A phenylalanine sits between a glycine and a proline on a loop of the target, a peptidylprolyl isomerase from Metakinetoplastina. Nearby, aromatic and aliphatic side chains form a hydrophobic pocket. The binder is an antibody Fv, numbered sequentially along each chain. All structures here are computer models, and each effect on binding is a prediction drawn from them, not a measurement.

Target sequence: MSRNDCVMMDKIIEGDGKTIPRQGSIVTLDYVGYLPDGRKFDSTIERGKPFVFRVGCGEVIKGWDEGIVQMSKGERSRLTMPPSLAFGSTGFPGIIPPNTVIVFEVTLLDVV

Starting design: VH: QVQLVQSGAEVKKPGASVKVSCKASGYLGFRDSFHWVRQAPGQGLEWMGRIFIPLDLAKYAPRLQDRVTMTRDTSTSTVYMELSSLRSEDTAVYYCARLHQTEEIDDFVWGQGTTVTVSS VL: DVVMTQSPLSLPVTLGQPASISCKSSQSLVHSAGNTYLNWFQQRPGQSPRRLIYKVSNRDSGVPDRFSGSGSGTDFTLKISRVEAEDVGVYYCMQTAHVYSTFGQGTRLEIK

Folding the sequences together gives this model.
Amino acid sequence: MSRNDCVMMDKIIEGDGKTIPRQGSIVTLDYVGYLPDGRKFDSTIERGKPFVFRVGCGEVIKGWDEGIVQMSKGERSRLTMPPSLAFGSTGFPGIIPPNTVIVFEVTLLDVV
Amino acid sequence: QVQLVQSGAEVKKPGASVKVSCKASGYLGFRDSFHWVRQAPGQGLEWMGRIFIPLDLAKYAPRLQDRVTMTRDTSTSTVYMELSSLRSEDTAVYYCARLHQTEEIDDFVWGQGTTVTVSS
Amino acid sequence: DVVMTQSPLSLPVTLGQPASISCKSSQSLVHSAGNTYLNWFQQRPGQSPRRLIYKVSNRDSGVPDRFSGSGSGTDFTLKISRVEAEDVGVYYCMQTAHVYSTFGQGTRLEIK
């Protein structure tokens, strides 16, 4: 574990405590993403569409692959991740600045 | 080498919608985004928008944002572009292009193009 | 909107001679991490575009060394040291430094 490779997780709403994603599980999330200044950069609520992906397979930022496997179905948690677990020094031009800590509030809706 | 295969040619009437698919031969990861670019007959390249794979987040050219939607399906390694309220001036070849960027790699690969013809 | 202006728009060249294409942007293309996101593409007749150059001066894989890119800030140049018959086509600059990417108008290269 490197010095900067920890996702900070703060549980907001408890999940069922037993339906927990494994590597390769298909998960369905609602989330809102924030920059350090509090500005939203993305929201599944505003898009009206939950986000679906295969966890633990590098389809998403590393902080999600590491954090979502610690959640149970129905859980809402705040995931704070350093740039090494997010978009790194590259960022995404026009959306995520380089070397930026990002925060997600995530609700785990389903696990398959 | 990643290859992109787009759906086949379409003929549409004004007012209809078209949805073009773009399937990647390889795995789509968090370093990937897809551009959609169109080219009307005899014209240059026009950027339509970009979808960022790790967030399913899209940004659209301002002229098109009311009519275009870009989506992804990770289970099939496929991205989609849907253009609604079609007009004759939307007749063009539509390209998808994958941008994969890491500290060491910068790849920009194009699909073969999809011809969309809008005629009465 | 960042406007990309190419010159010339039509470029007849004698086989074996050098060619040079200019691209000017209405705004700086330098990202906050110091990279300049200026690309050059070639589109041969009847084909999809192919990237030649990224980040101003880096040749893409498989691109012959007779192609070179240069420039900074808002002024960029694509050079072909000795034009070959296979170089016929339209050349585009493209910026990906801003939220909305943009292409230049294109430069049609022909052998006279």

The loop phenylalanine is target F92. Each step mutates the parent sequence, meaning the best design so far, and mutations carry forward only where stated.

## Step 1

Heavy-chain F52Y/L55Y is combined with light-chain S32A. Heavy-chain F52 rests on target F92 and I95, while L55 lies against target F87 and F104 and hydrogen-bonds through its backbone to target Y31 and R47. Light-chain S32 grazes target P98.

The variant ranks worse and yields no reliable pose. The added hydroxyls may suit these hydrophobic surroundings poorly, but no mutation is isolated.

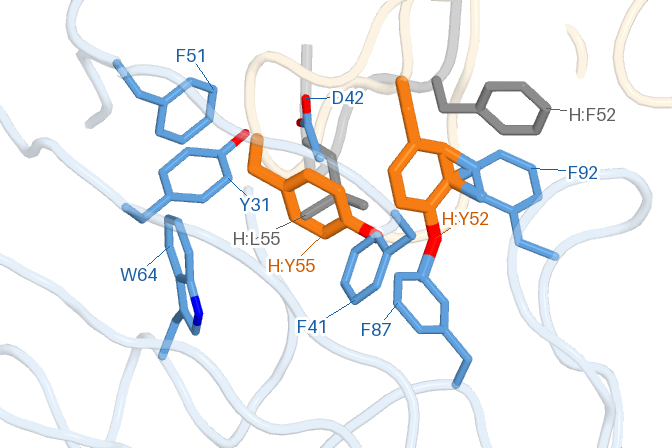
Heavy-chain F52Y/L55Y near target Y31, F87 and F92, with old side chains gray, new ones orange and target residues blue. The close-ups each come from a single predicted structure, whose polar contacts are dashed; the text counts only contacts that most of the models share.

## Step 2

Heavy-chain Y27N/L55I/E103M alters the tyrosine against target C57 and E59, the leucine against target F87 and F104, and the glutamate hydrogen-bonded to target S89.

The calculation disfavors the set and cannot place it with confidence. Isoleucine branches closer to the backbone than leucine and might fit the pocket awkwardly, though either other mutation could be responsible.

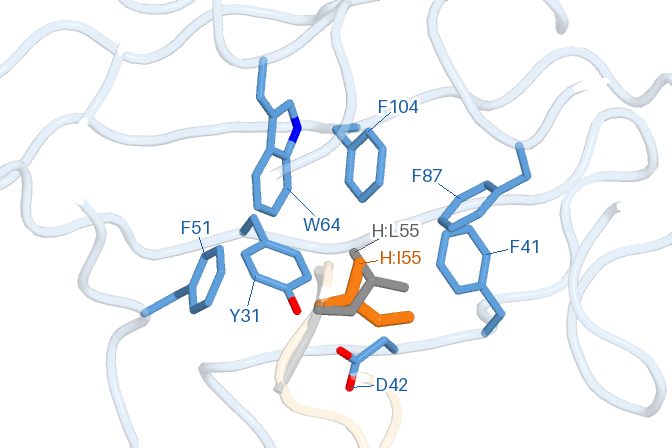
Heavy-chain L55I among target Y31, F41, F87 and F104.

## Step 3

Heavy-chain P54E replaces a proline lying against target F92. It ranks worse, with no dependable pose. Glutamate probably costs the binder loop some rigidity while bringing a charge into nonpolar surroundings.

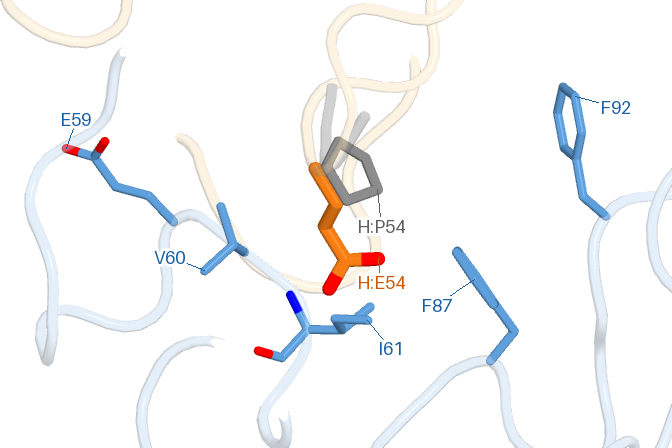
Heavy-chain P54E near target V60, I61, F87 and F92.

## Step 4

Light-chain T96V changes a threonine that only brushes target P93. The ranking is essentially unchanged, and the parent sequence stays. Valine makes the same marginal contact, so trading a hydroxyl for a methyl seems to matter little here.

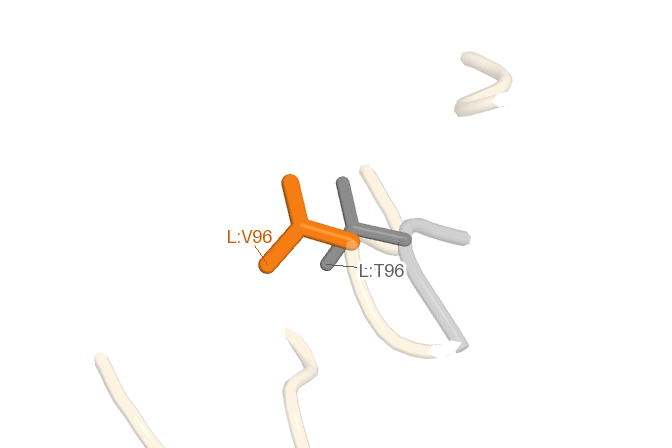
Light-chain T96V, with no target residue close enough to draw.

## Step 5

Heavy-chain F30P replaces a phenylalanine that leans on target V60 and I61 and shares a backbone hydrogen bond with target G58.

The calculation strongly favors this variant, which becomes the parent sequence. Proline keeps the hydrophobic contacts without that bond. Heavy-chain R31 now meets target F87, heavy-chain S33 meets target F92, and heavy-chain R50 bonds to the backbone of target P93, although heavy-chain L55 leaves target F87. The compact, rigid ring may shape its loop so that other residues seat better.

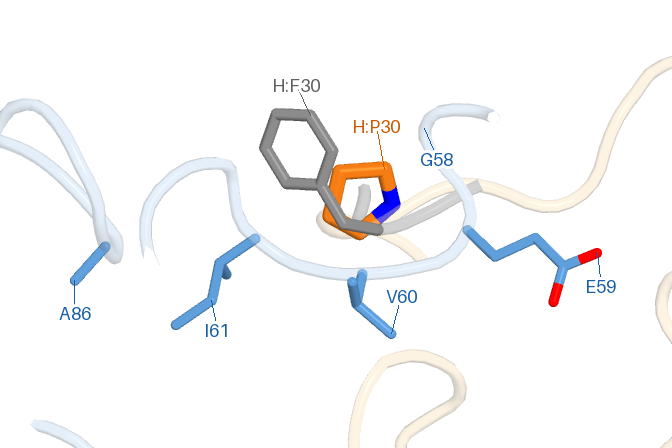
Heavy-chain F30P beside target G58, V60 and I61.

## Step 6

Heavy-chain P30Y puts an aromatic ring where proline touches target V60 and I61. The result ranks far worse.

Tyrosine keeps those contacts, restores the bond to target G58 and reaches target F87, but heavy-chain E103 loses its bonds to the backbone of target S89 and T90. Both aromatics trail proline, suggesting that loop shape matters more here than added local contact.

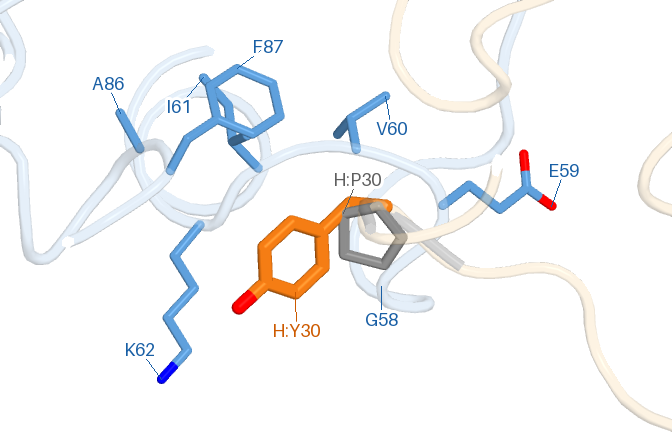
Heavy-chain P30Y beside target G58, V60, I61 and F87.

## Step 7

Heavy-chain D56N/E103A accompanies light-chain T96L. The aspartate forms a salt bridge with target K49, touches F51 and bonds through its backbone to R47. The glutamate hydrogen-bonds to target S89 and T90, and the threonine skims target P93 and G94.

This combination is strongly disfavored by the calculation. Asparagine loses the salt bridge, alanine loses the hydrogen bonds, and leucine remains peripheral. Removing the carboxylates is the likely cost, though their shares cannot be separated.

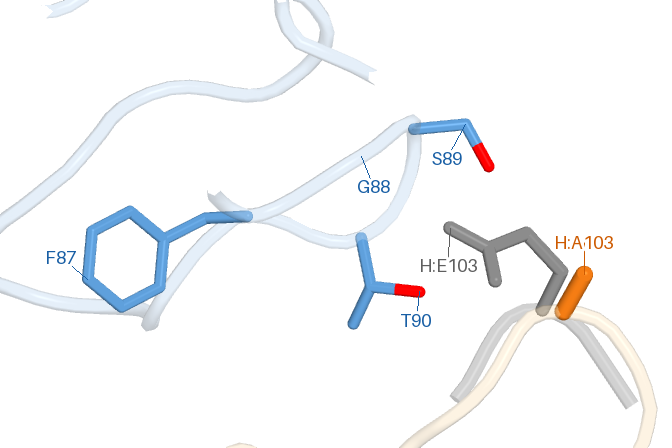
Heavy-chain E103A near target S89 and T90.

## Step 8

Heavy-chain Y27L/R31I is paired with light-chain H31W. The tyrosine bonds to the backbone of target C57 and E59, the arginine lies on target F87, and the histidine touches target P98.

Together they rank worse. Tryptophan spreads along target P93 through P97, but neither new heavy-chain residue holds a steady contact. The heavy-chain losses plausibly outweigh the larger light-chain footprint.

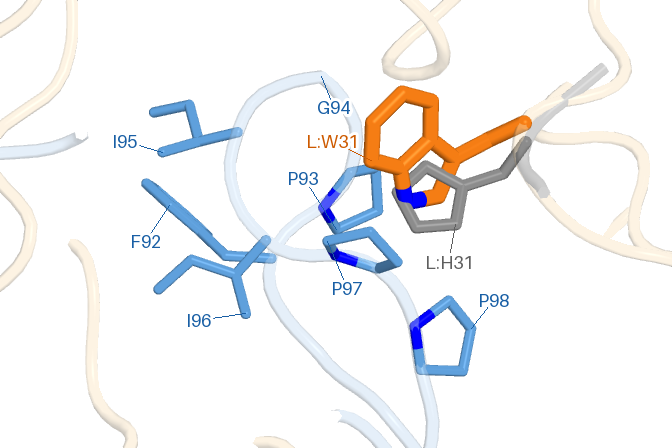
Light-chain H31W along the target loop from F92 to P98.

## Step 9

Heavy-chain D56G removes the side chain that pairs with target K49 and rests on F51, at a position whose backbone bonds to target R47.

Glycine ranks far worse. It keeps no stable contact, and the binder shifts, bringing heavy-chain P30 against target W64 and F87. Aspartate appears to help fix the binder's orientation, which flexible glycine may be unable to do.

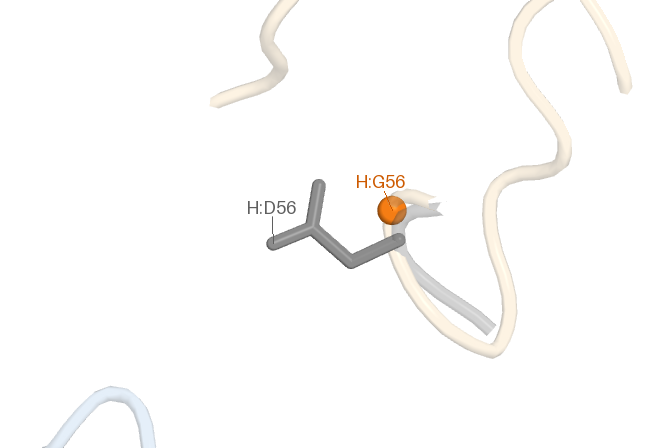
Heavy-chain D56G, with the old binder laid onto the new pose and no target residue close enough to draw.

## Step 10

Heavy-chain E103Y exchanges the glutamate that bonds to the side chains and backbone of target S89 and T90. The calculation disfavors it.

Of those bonds, only the one from the binder's backbone to target T90 survives. A carboxylate can accept hydrogen bonds from several directions, an arrangement that a bulky phenol probably cannot reproduce.

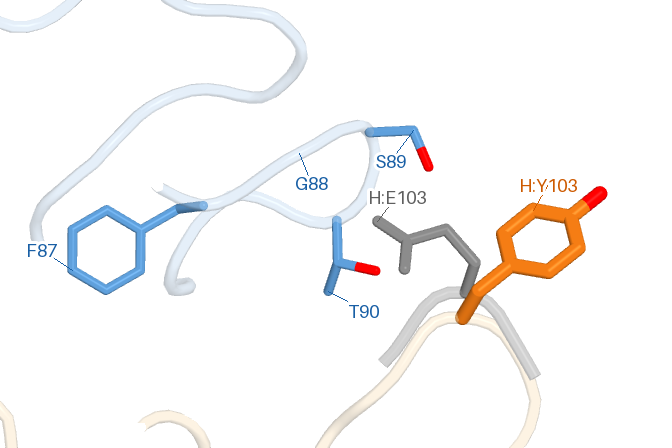
Heavy-chain E103Y near target S89 and T90.

## Step 11

Heavy-chain R31W joins light-chain A33F/Y37E. The original residues touch target F87, P98 and P93, respectively.

The variant ranks far worse, and its pose is too uncertain to interpret. Crowding by the larger rings is one possibility, but no contacts are available to explain the result.

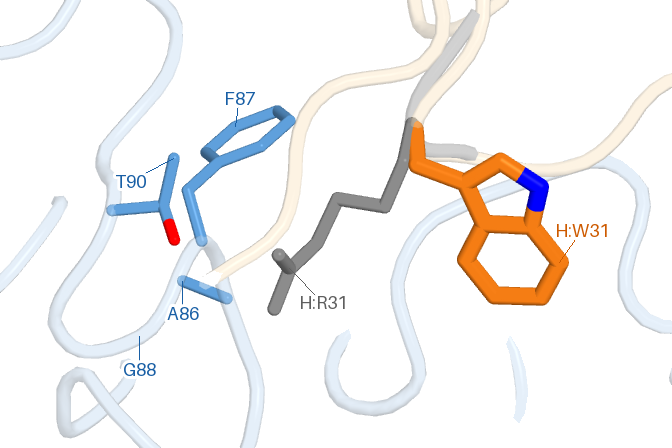
Heavy-chain R31W near target F87 and T90, with the variant laid onto the earlier design's pose.

## Step 12

Heavy-chain F52I puts a branched aliphatic side chain where a ring meets target F92 and I95. It ranks better and is carried forward in the parent sequence.

Isoleucine retains both partners. Heavy-chain R31 moves its packing from target F87 to F92 and bonds to the backbone of target G91, while heavy-chain L55 regains target F87. The smaller side chain may give its neighbors room to settle.

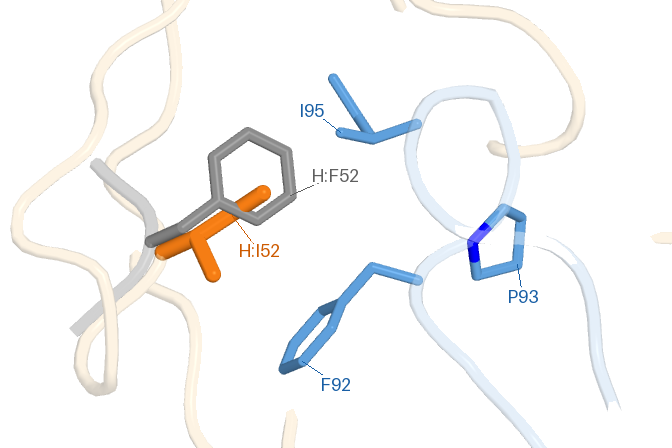
Heavy-chain F52I beside target F92, P93 and I95.

## Step 13

Heavy-chain L57V shortens a leucine that lies against target D42 and R47. The mutation is disfavored by the calculation.

Valine reaches only target D42, and heavy-chain L55 loses its backbone bond to target R47, despite added packing elsewhere. Leucine's length may help hold that arginine in position.

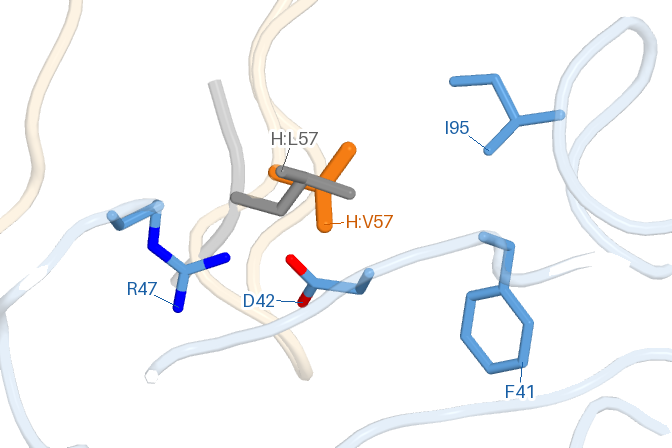
Heavy-chain L57V near target D42 and R47.

## Step 14

Heavy-chain P54Y replaces the proline on target F92 with a large aromatic residue. This ranks far worse than the parent sequence.

Tyrosine reaches target F51, V60, I61 and W64 instead. Heavy-chain L55 loses its backbone bond to target Y31, and heavy-chain R31 lets go of target G91 and F92. Taken with the glutamate variant, this suggests that proline's compact shape supports the surrounding contacts.

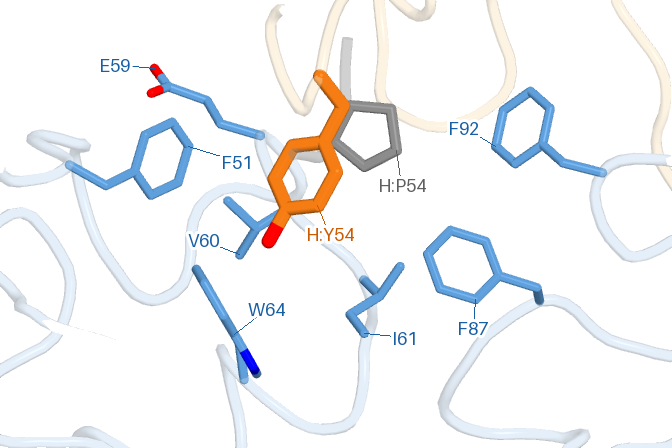
Heavy-chain P54Y among target F51, V60, I61, W64 and F92.

## Step 15

Heavy-chain R31V/S33Y/I52L changes residues around target F92. The arginine touches that ring and bonds to the backbone of target F87 and G91, the serine grazes it, and the isoleucine contacts both it and target I95.

The calculation strongly disfavors the set and gives no trustworthy pose. Valine cannot make arginine's side-chain bonds, and tyrosine may crowd the loop, but the cause remains unresolved.

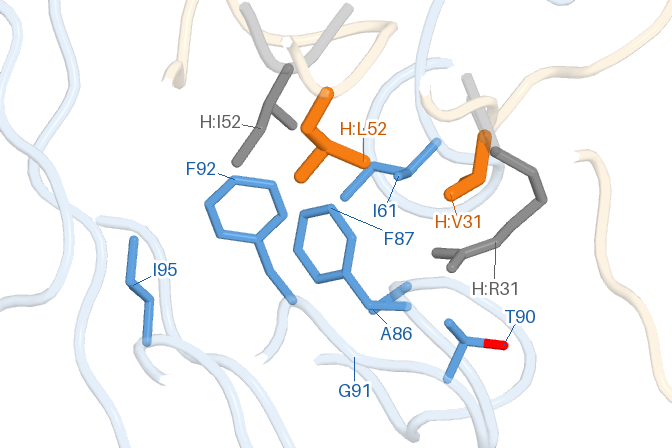
Heavy-chain R31V/I52L near target F87, G91, F92 and I95.

## Step 16

Light-chain Y37I replaces a tyrosine resting on target P93. The variant ranks about level with the parent sequence, which is kept.

Isoleucine preserves the contact, and heavy-chain Q101 now touches target T90. A nonpolar surface seems sufficient here, even without the ring.

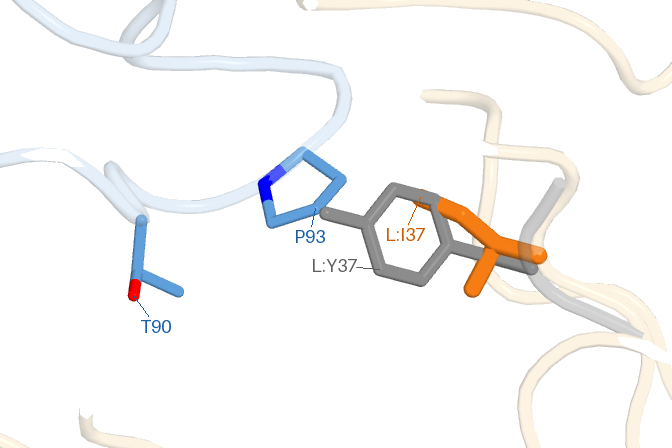
Light-chain Y37I near target T90 and P93.

## Step 17

Heavy-chain L28I/R50W is combined with light-chain H31D. The leucine brushes target E59, the arginine bonds to the backbone of target P93 and touches I95, and the histidine lies against target P93 and P98.

The set is favored by the calculation and becomes the parent sequence. Tryptophan gives up the hydrogen bond but covers target F92 as well as I95. Isoleucine has no steady contact, aspartate keeps target P98, and heavy-chain Y27 gains a bond to the backbone of target G58. The broad indole on a hydrophobic loop is a plausible reason, although no variant isolates it.

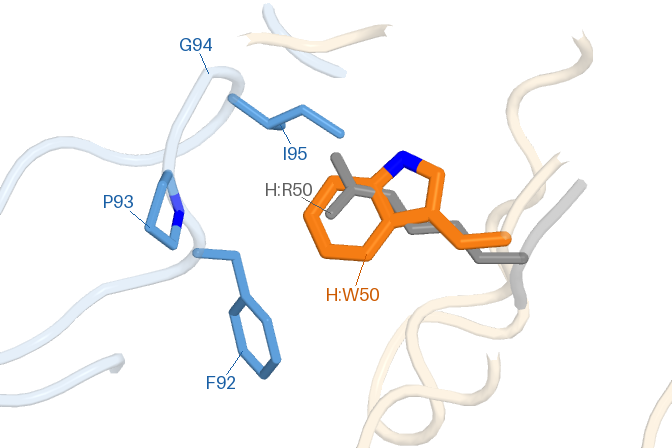
Heavy-chain R50W beside target F92, P93, G94 and I95.

## The resulting design

The best design carries heavy-chain L28I/F30P/R50W/F52I and light-chain H31D. It ranks far better than the start, and its interface is predicted with confidence.

Its sequence: VH: QVQLVQSGAEVKKPGASVKVSCKASGYIGPRDSFHWVRQAPGQGLEWMGWIIIPLDLAKYAPRLQDRVTMTRDTSTSTVYMELSSLRSEDTAVYYCARLHQTEEIDDFVWGQGTTVTVSS VL: DVVMTQSPLSLPVTLGQPASISCKSSQSLVDSAGNTYLNWFQQRPGQSPRRLIYKVSNRDSGVPDRFSGSGSGTDFTLKISRVEAEDVGVYYCMQTAHVYSTFGQGTRLEIK

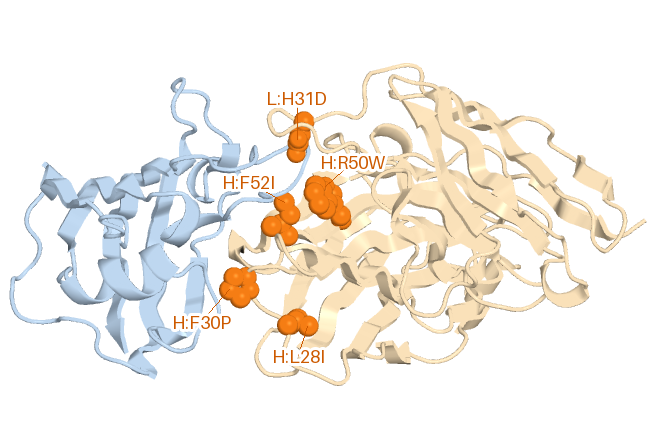
The whole complex, with the target pale blue, the binder pale orange and side chains that differ from the start as orange spheres.

The predictions favor a hydrophobic cradle for target F92 and I95. Heavy-chain I52 and W50 contact both, though the tryptophan is supported only in combination. Heavy-chain R31 adds backbone hydrogen bonds nearby, and the light chain lines target P93, G94 and P98, tolerating valine at its position 96 and isoleucine at 37.

Around the pocket, they favor compact prolines at heavy-chain 30 and 54, leucine at 57 and aspartate at 56, with heavy-chain L55 lodged among target Y31, F41, F87 and F104. Glutamate is also preferred at heavy-chain 103. The evidence for both acids comes from earlier parent sequences, since neither the salt bridge nor the glutamate's bonds appear in the best design's modelled interface.

The changes to avoid, on these predictions, are aromatic rings at heavy-chain 30, bulk or negative charge at 54, glycine at 56 and a shorter side chain at 57. A larger residue that touches more of this target can still rank worse when its neighbors lose their hydrogen bonds.